# A Minibinder Against an HK97 gp10 Family Phage Protein, Round by Round

Our target is a phage protein of the HK97 gp10 family, from Clostridium.

Target sequence: MSVDVELTGISELIEKLQATNAKFNSVENKALKAGARPILDDMKTTKAFKDRSGDLRDDLSIGSIRSKNGIKSIQIGIDKNDISAVYYGKFIEFGSSHEVAKPFIQPAYERHKKEAVEIIKEEIRQALK

Starting binder, 63 residues: EILYERPGYRIVEEDGKLFLEFYIPESEWQEFNIERLVEVMNLGEEEKERVAKAFEKIFEEEQ

Predicted starting complex, target first:
């Protein structure tokens, strides 16, 4: 009985946290978007391609947030259903039989991944106050 | 279609989109939840440890 009371108390605290999870979803989504910003900005400053009318660079944006099995992810890239920009961006990133790869997506993530995590953590900590 | 994949992120072409997709590991989300409980309930270090263990049990049972 006494041991079970202590475990019940912790379970009640966890249940209380889960009941307020909707408020945390908004905070988590805001934090993910804030962390994605440096990665997006890096992509937008790439020299891997020259601007053209209707640019790939202008199509880059922060996209959807997905949640699966309690894990949230965020999308950064071409979110406008622009087939020409997608085709061009893909060939720049990975290359083709006619062009050497000039990656701009992967390096933007790698350069800023630690910064993104720290921004996300700080945003959530601020919201906890 | 997954064009490139590594732990923690991937590059995907899907539904007329091309994007980097990255995620925060489940352990990071659990840490944030624990920090919230500590602040709201003014928990001590010993209670924090018990909460952390309870979160681990819940996560394992949901797998």
């Amino acid at each position: 009985m006494s041991v079970d009371v202590e475990l019940t108390g912790i379970s009640e605290l966890i249940e209380k946290l889960q009941a307020t999870n909707a408020k945390f979803n908004s905070v988590e989504n805001k934090a993910l978007k804030a962390g994605a910003r440096p990665i997006l900005d890096d992509m937008k400053t790439t020299k891997a391609f020259k601007d053209r009318s209707g640019d790939l660079r202008d199509d880059l944006s922060i996209g959807s947030i997905r949640s699966k099995n309690g894990i949230k992810s965020i999308q950064i890239g071409i979110d406008k259903n622009d087939i020409s920009a997608v085709y061009y961006g893909k060939f720049i990133e990975f290359g083709s039989s006619h062009e050497v790869a000039k990656p701009f997506i992967q390096p933007a993530y790698e350069r800023h991944k630690k910064e993104a995590v720290e921004i996300i953590k700080e945003e959530i900590r601020q919201a906890l106050k | 279609e997954i064009l490139y994949e590594r732990p923690g992120y991937r590059i995907v072409e899907e539904d007329g989109k091309l994007f980097l997709e990255f995620y925060i590991p489940e352990s990071e989300w659990q840490e944030f939840n624990i920090e919230r409980l500590v602040e709201v309930m003014n928990l001590g270090e010993e209670e924090k440890e018990r909460v952390a263990k309870a979160f681990e049990k819940i996560f394992e049972e949901e797998q």

Every structure and every outcome in this talk comes from computation; nothing here was measured at the bench.

## Round 1: L18V + I24E

Our first parent is the starting design, and this round makes two changes in the binder's third strand. Leu18 pairs backbone to backbone with the target's Ile78 and packs against Ile78, Val86, Gly89, Lys90 and Ile105. Further along, Ile24 rests on the target's Ile120.

The double change comes out behind in the prediction, so the parent stays. The model gives no dependable placement for either new side chain, so we have no new contacts to read. A likely factor is glutamate's negative charge, a poor match for Ile120, but valine's share of the loss can't be separated.

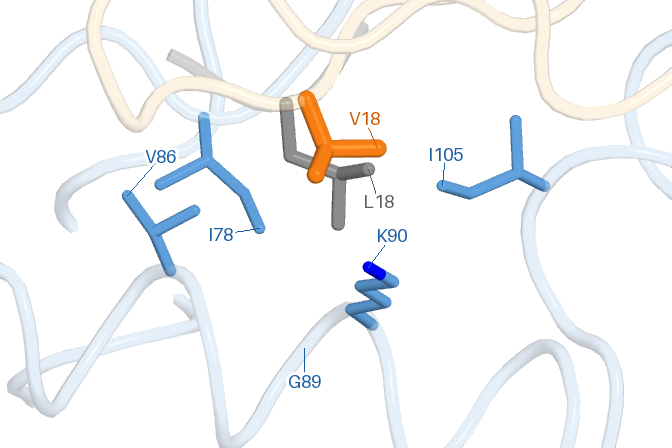
L18V, with the old side chain in gray, the new one in orange and the target's Ile78, Val86, Gly89, Lys90 and Ile105 in blue. The close-ups each come from a single predicted structure, whose polar contacts are dashed; only those that persist from model to model count as bonds in the text.

## Round 2: E21I

Same strand, one change. The parent's Glu21 forms a salt bridge with the target's Arg66, hydrogen-bonds to Ser73, and packs on Ser73 and Gln75. Isoleucine takes its place.

This one also comes out behind in the prediction, and the parent is kept. Again the modelled complex is too uncertain to list new contacts. The probable reason is simple: isoleucine has neither a charge to offer Arg66 nor a polar group to offer Ser73.

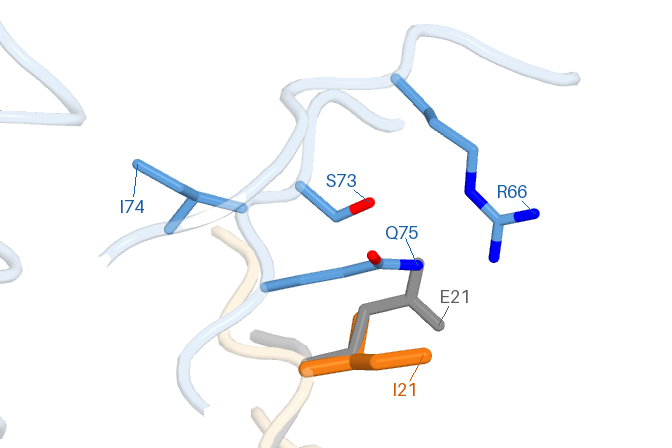
E21I, with the target's Arg66, Ser73, Ile74 and Gln75.

## Round 3: R50Y

Now we cross to the binder's second helix. Arg50 makes a salt bridge with the target's Glu6 and packs on Ile10. The change swaps that positive charge for an aromatic ring.

In the prediction, the two designs come out level, and the parent stays in place. Tyr50 still packs on Ile10, though the link to Glu6 is gone. Elsewhere, the binder's Glu26 gains a backbone pairing with the target's Gly70, while the binder's Glu28 loses its salt bridge with Lys121. The kept packing on Ile10 may be enough to offset the lost charge pair.

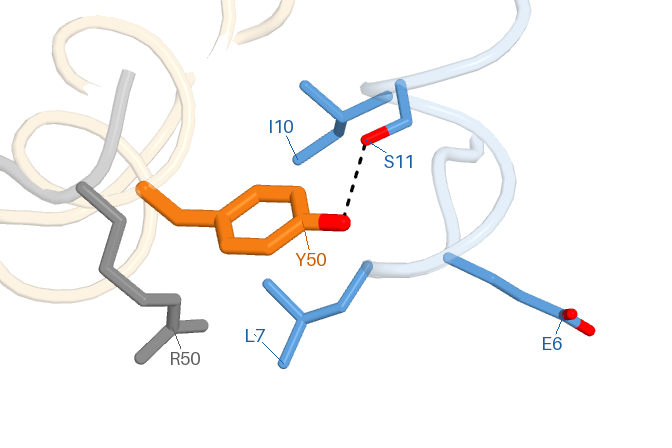
R50Y, with the target's Glu6, Leu7, Ile10 and Ser11.

## Round 4: F19E

Back to strand three. Phe19 lies against the target's Gln75, its one listed contact. The change puts a glutamate there.

Although only one contact is at stake, the variant comes out behind in the prediction, and the parent carries on. No trustworthy arrangement of Glu19 emerges. Glutamate gives up the broad aromatic surface and adds a negative charge, which may be what costs it here.

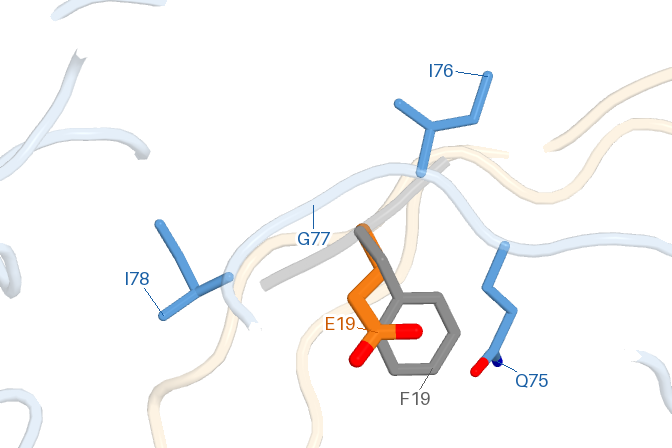
F19E, with the target's Gln75, Ile76, Gly77 and Ile78.

## Round 5: N33Y

Asn33 sits on the binder's first helix and has no lasting contact with the target. Tyrosine replaces it.

With this change the design comes out ahead in the prediction, and it becomes the new parent. Tyr33 packs on the target's Phe24, Ile124 and Leu128, and hydrogen-bonds to the target's Glu28. Nearby, the binder's Phe22, Trp29 and Phe32 pick up contacts with Leu32, Ala31 and Val117. There is a price: Tyr4 loses its hydrogen bond to Gln106, and the binder's Glu28 its salt bridge with Lys121. The likely gain is a large aromatic side chain among greasy neighbors, where a small polar one did nothing.

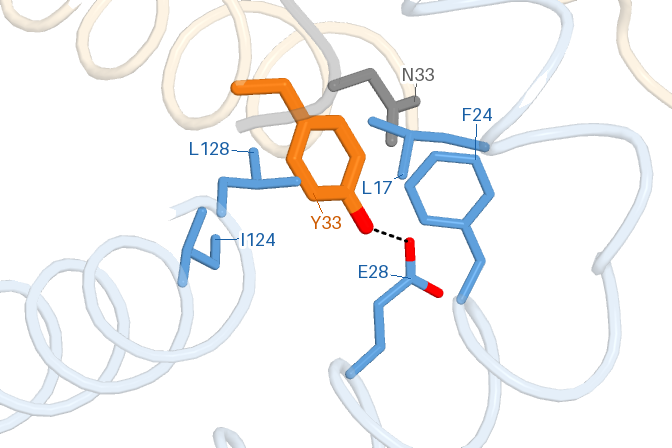
N33Y, with the target's Leu17, Phe24, Glu28, Ile124 and Leu128.

## Round 6: Y23L

In strand three, the parent's Tyr23 packs on the target's Ile71 and Ser73. Leucine is smaller and has no hydroxyl.

The leucine version comes out ahead in the prediction, so we carry it forward. Leu23 keeps Ile71 but not Ser73. Phe22 gains Ala116 and Ile24 gains Leu32, while Tyr9 loses its hydrogen bond to Glu110 and Glu21 lets go of Ser73. That tally doesn't clearly explain the improvement; perhaps an aliphatic side chain simply suits Ile71.

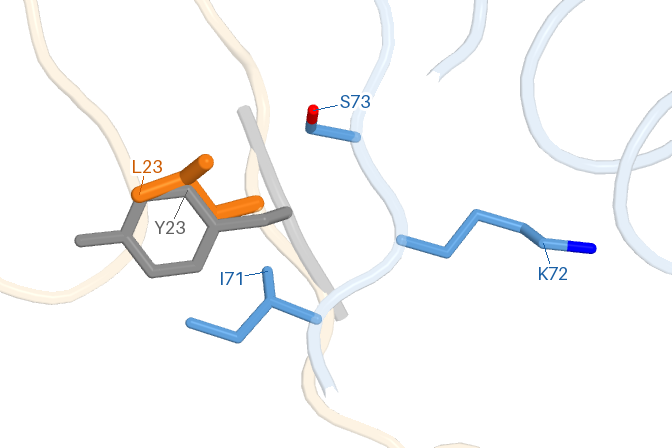
Y23L, with the target's Ile71, Lys72 and Ser73.

## Round 7: L18I + L20T

Two strand-three leucines change together. Leu18 has the backbone pairing and broad packing we met in round 1. Leu20 pairs through its backbone with the target's Ile76 and packs on Ile105 and Tyr109.

The pair comes out behind in the prediction, and the parent remains. Ile18 holds on to Gly89, Lys90 and Ile105, but loses both Ile78 and Val86, along with the backbone pairing. Thr20 keeps all of Leu20's listed contacts. It is, however, smaller and more polar than leucine, so either change could contribute to the loss.

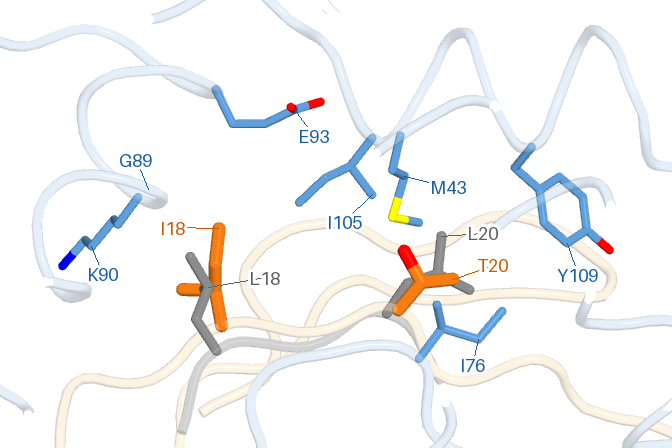
L18I and L20T, with the target's Met43, Ile76, Gly89, Lys90, Glu93, Ile105 and Tyr109.

## Round 8: G16A

Gly16 sits in the loop before strand three, with only light touches on the target's Lys80, Asn81, Asp82 and Val86. Alanine adds a single methyl group.

The prediction has it level with the parent, which we keep. Ala16 makes similarly light contact with Lys80, Ile83 and Val86. A methyl group is a small addition, and this loop seems to take it without gain or harm.

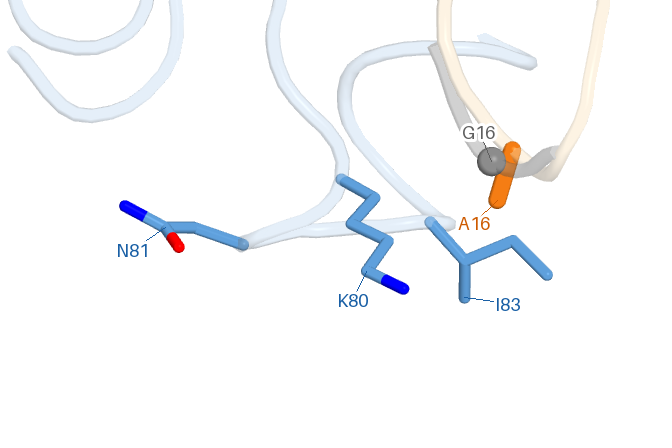
G16A, with the target's Lys80, Asn81 and Ile83.

## Round 9: R50E + E62Q

Both changes are on the second helix. In the current parent, Arg50 only grazes the target's Ile10, and Glu62 only grazes Asn21.

Together they come out ahead in the prediction, giving us a new parent. Glu50 still does little, brushing Ile10 and Ile14. Gln62 now packs on Asn21 and hydrogen-bonds to it, while Glu39 loses a salt bridge with Arg125. An uncharged amide may suit Asn21 better than a carboxylate does, but this round can't say which change earned the gain.

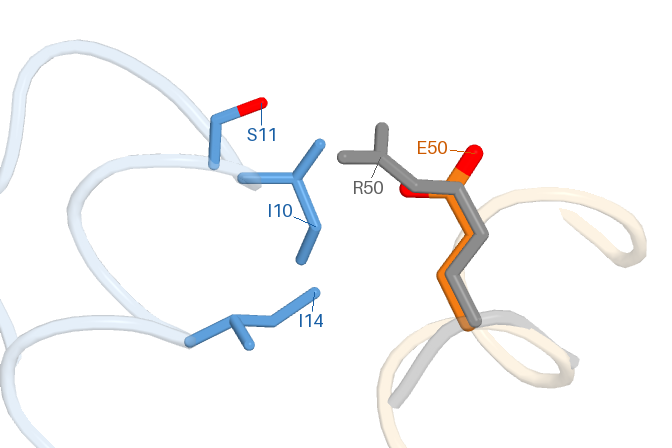
R50E, with the target's Ile10, Ser11 and Ile14.

## Round 10: Y4K + E26D

Tyr4, in strand one, packs on the target's Phe94. Glu26, at the start of helix one, packs on Gly70 and pairs with it through the backbone. The second change keeps the negative charge and shortens the side chain.

This pair comes out ahead in the prediction and goes forward. Lys4 still packs on Phe94 and adds a hydrogen bond to Gln106. Asp26 keeps both of its Gly70 contacts, and Ile24 loses Leu32. Lysine's long side chain can offer both greasy and polar contact, which plausibly helps, though the two changes were never tested apart.

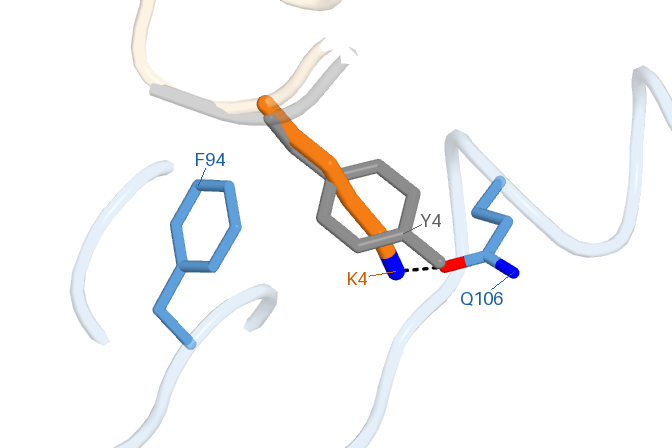
Y4K, with the target's Phe94 and Gln106.

## Round 11: Y33M

We return to position 33. Tyr33 now packs on the target's Phe24, Glu28, Ile124 and Leu128, with its hydrogen bond to Glu28. Methionine is greasy and flexible, but cannot make that bond.

The outcome is level in the prediction, and Tyr33 stays. Met33 packs on the same four residues without the hydrogen bond; away from the site, Val51 loses Ile10. Hydrophobic bulk seems to supply most of what this position needs.

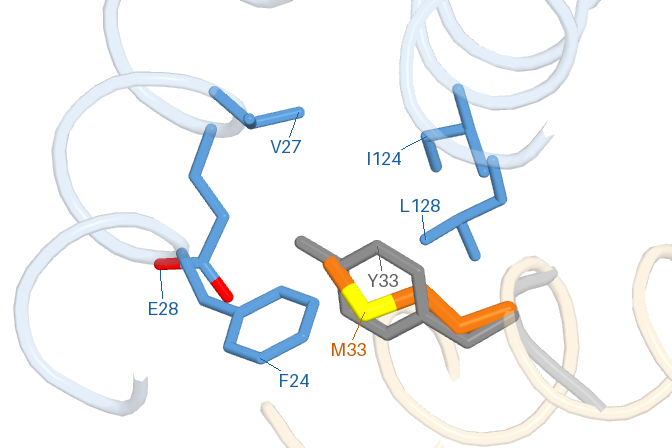
Y33M, with the target's Phe24, Val27, Glu28, Ile124 and Leu128.

## Round 12: Y33W

Same parent, same position, now with a larger ring.

Tryptophan, too, comes out level in the prediction, so the parent is unchanged. Trp33 keeps every contact of Tyr33, including the hydrogen bond to Glu28, and adds Val27. Phe22 gains Leu32 and Val40 gains Lys129, while Val51 loses Ile10. The extra aromatic surface apparently buys nothing further.

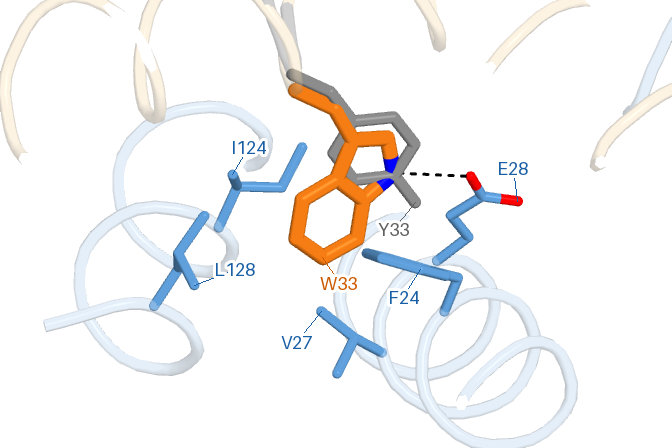
Y33W, with the target's Phe24, Val27, Glu28, Ile124 and Leu128.

## Round 13: E13A + F59M

Glu13, in strand two, forms a salt bridge with the target's Lys90 and packs on Lys90 and Val86. Phe59, on helix two, just grazes the target's Glu28.

The double change comes out behind in the prediction; the parent stands. Ala13 is left with a faint touch on Lys90, and Met59 with one on Gln18. Several helix contacts also shift, some gained and some lost. The loss of the negative charge facing Lys90 is the likeliest cause, but Met59 can't be cleared.

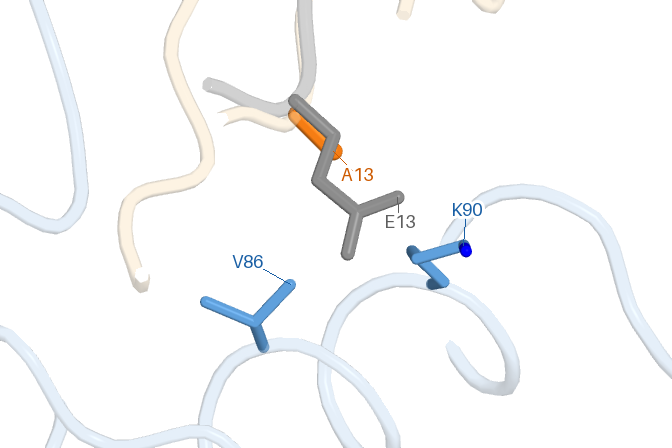
E13A, with the target's Val86 and Lys90.

## Round 14: F32I

On helix one, Phe32 packs on the target's Val117, Ile120, Lys121 and Ile124. Isoleucine is still greasy, but smaller.

The variant comes out behind in the prediction, and Phe32 remains. Ile32 reaches only Lys121 and Ile124. The smaller side chain probably leaves too little contact with this patch.

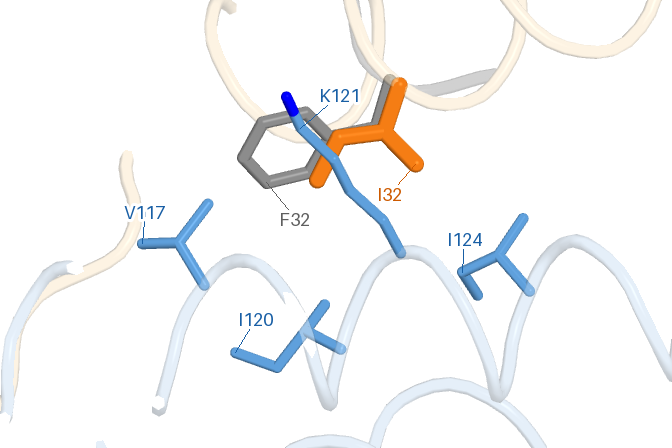
F32I, with the target's Val117, Ile120, Lys121 and Ile124.

## Round 15: M41E + I58F

One change falls on each helix. Met41 packs on the target's Val5 and Leu13; Ile58 packs on Leu17, Gln18 and Phe24.

This round comes out far behind in the prediction, and the parent is kept. Glu41 has no steady contact at all, and Phe58 packs on Ile14 and Gln18 instead. Around them, Phe55 trades Phe24 for Ile14. A charge facing Val5 and Leu13 is a likely culprit, but the bulkier Phe58 may share the blame.

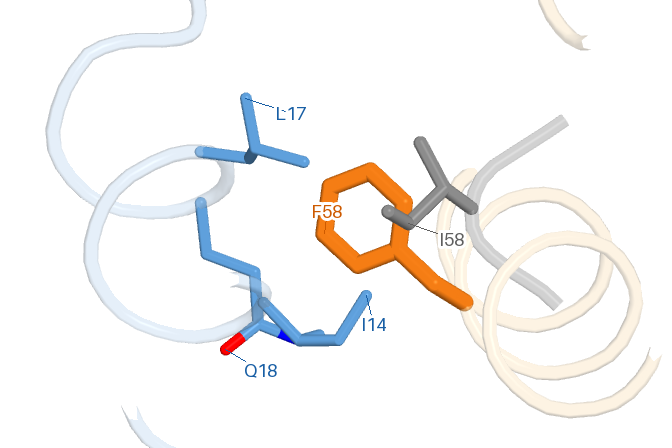
I58F, with the old binder laid onto the new pose and the target's Ile14, Leu17 and Gln18.

## Round 16: G16T + L20W

Gly16 lightly touches the target's Asn81, Asp82 and Val86. Leu20 keeps its backbone pairing with Ile76 and its packing on Ile105 and Tyr109. Both now become larger.

The result comes out far behind in the prediction, so neither change is carried forward. Yet Thr16 packs on Asn81, and Trp20 keeps Leu20's contacts while adding Gln106. The contacts don't explain the drop. Tryptophan may be too big for this site, though threonine could also contribute.

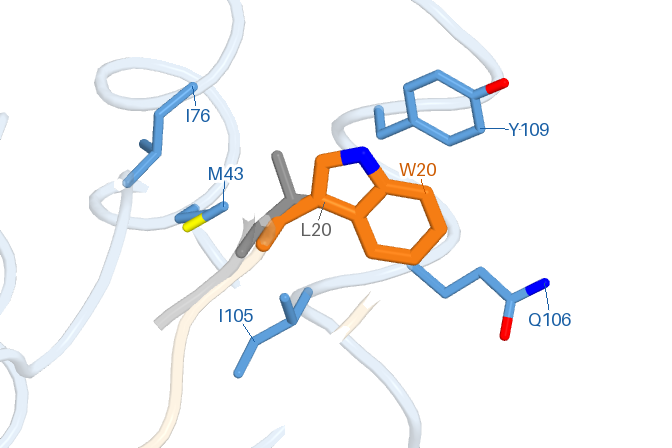
L20W, with the target's Met43, Ile76, Ile105, Gln106 and Tyr109.

## Round 17: W29L

Trp29, on helix one, packs on the target's Glu28, Ala31, Leu32, Lys72, Ile120 and Ile124. Leucine is much smaller.

The leucine version comes out ahead in the prediction and becomes the parent. Leu29 itself keeps only Lys72 and Ile124. Elsewhere, Asp26 gains a salt bridge with Lys72, Leu20 gains Met43, and Leu23 gains Ser73, while Gln62 loses its hydrogen bond to Asn21. The new pairing of opposite charges at Lys72 may help make up for the lost packing.

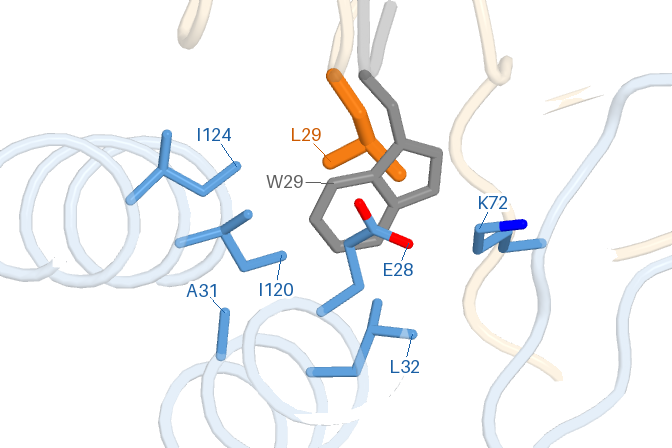
W29L, with the target's Glu28, Ala31, Leu32, Lys72, Ile120 and Ile124.

## The final design

The last parent is the best design overall, and it comes out far ahead of the start in the prediction. It carries Y4K + Y23L + E26D + W29L + N33Y + R50E + E62Q. In its final model, Gln62 hydrogen-bonds to the target's Glu28 and Lys72, and Glu50 has no listed contact.

Final sequence: EILKERPGYRIVEEDGKLFLEFLIPDSELQEFYIERLVEVMNLGEEEKEEVAKAFEKIFEEQQ

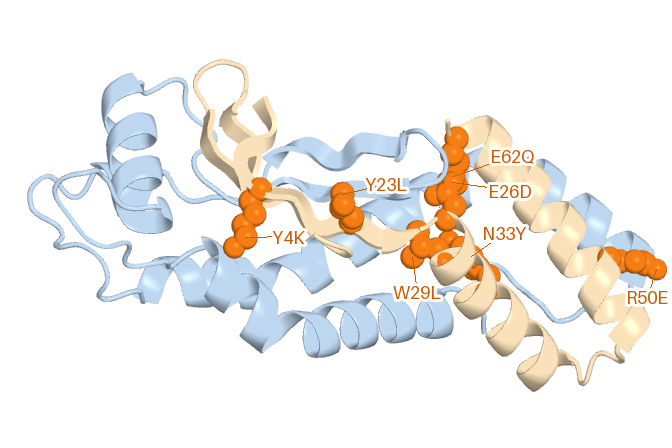
The whole final complex, with the target in pale blue, the binder in pale orange, and the side chains that differ from the start as orange spheres.

## What this target wants from a binder

The predictions favor a greasy third strand with leucine at 18 and 20. Every replacement there fell behind, though always alongside another change. Phe19 and Glu21 each lost when changed alone: keep the aromatic ring at 19, and the negative charge facing Arg66 at 21. Leucine is favored over tyrosine at 23.

On helix one, position 33 wants a large, mostly hydrophobic side chain; tyrosine, methionine and tryptophan are predicted to be equals. Position 32 favors phenylalanine over isoleucine, while 29 prefers leucine to tryptophan, so bigger is not always better. Met41 probably needs to stay greasy.

Charge pays where it meets its opposite. Glu13 facing Lys90 is probably worth keeping, and Asp26 facing Lys72 looks useful. Lys4 and Gln62 arrived in winning pairs, so their own value is likely but unproven. Position 50 looks forgiving.

What to avoid, on these predictions, is an acid facing the target's greasy patches, or a reshaped side chain at 18 or 20.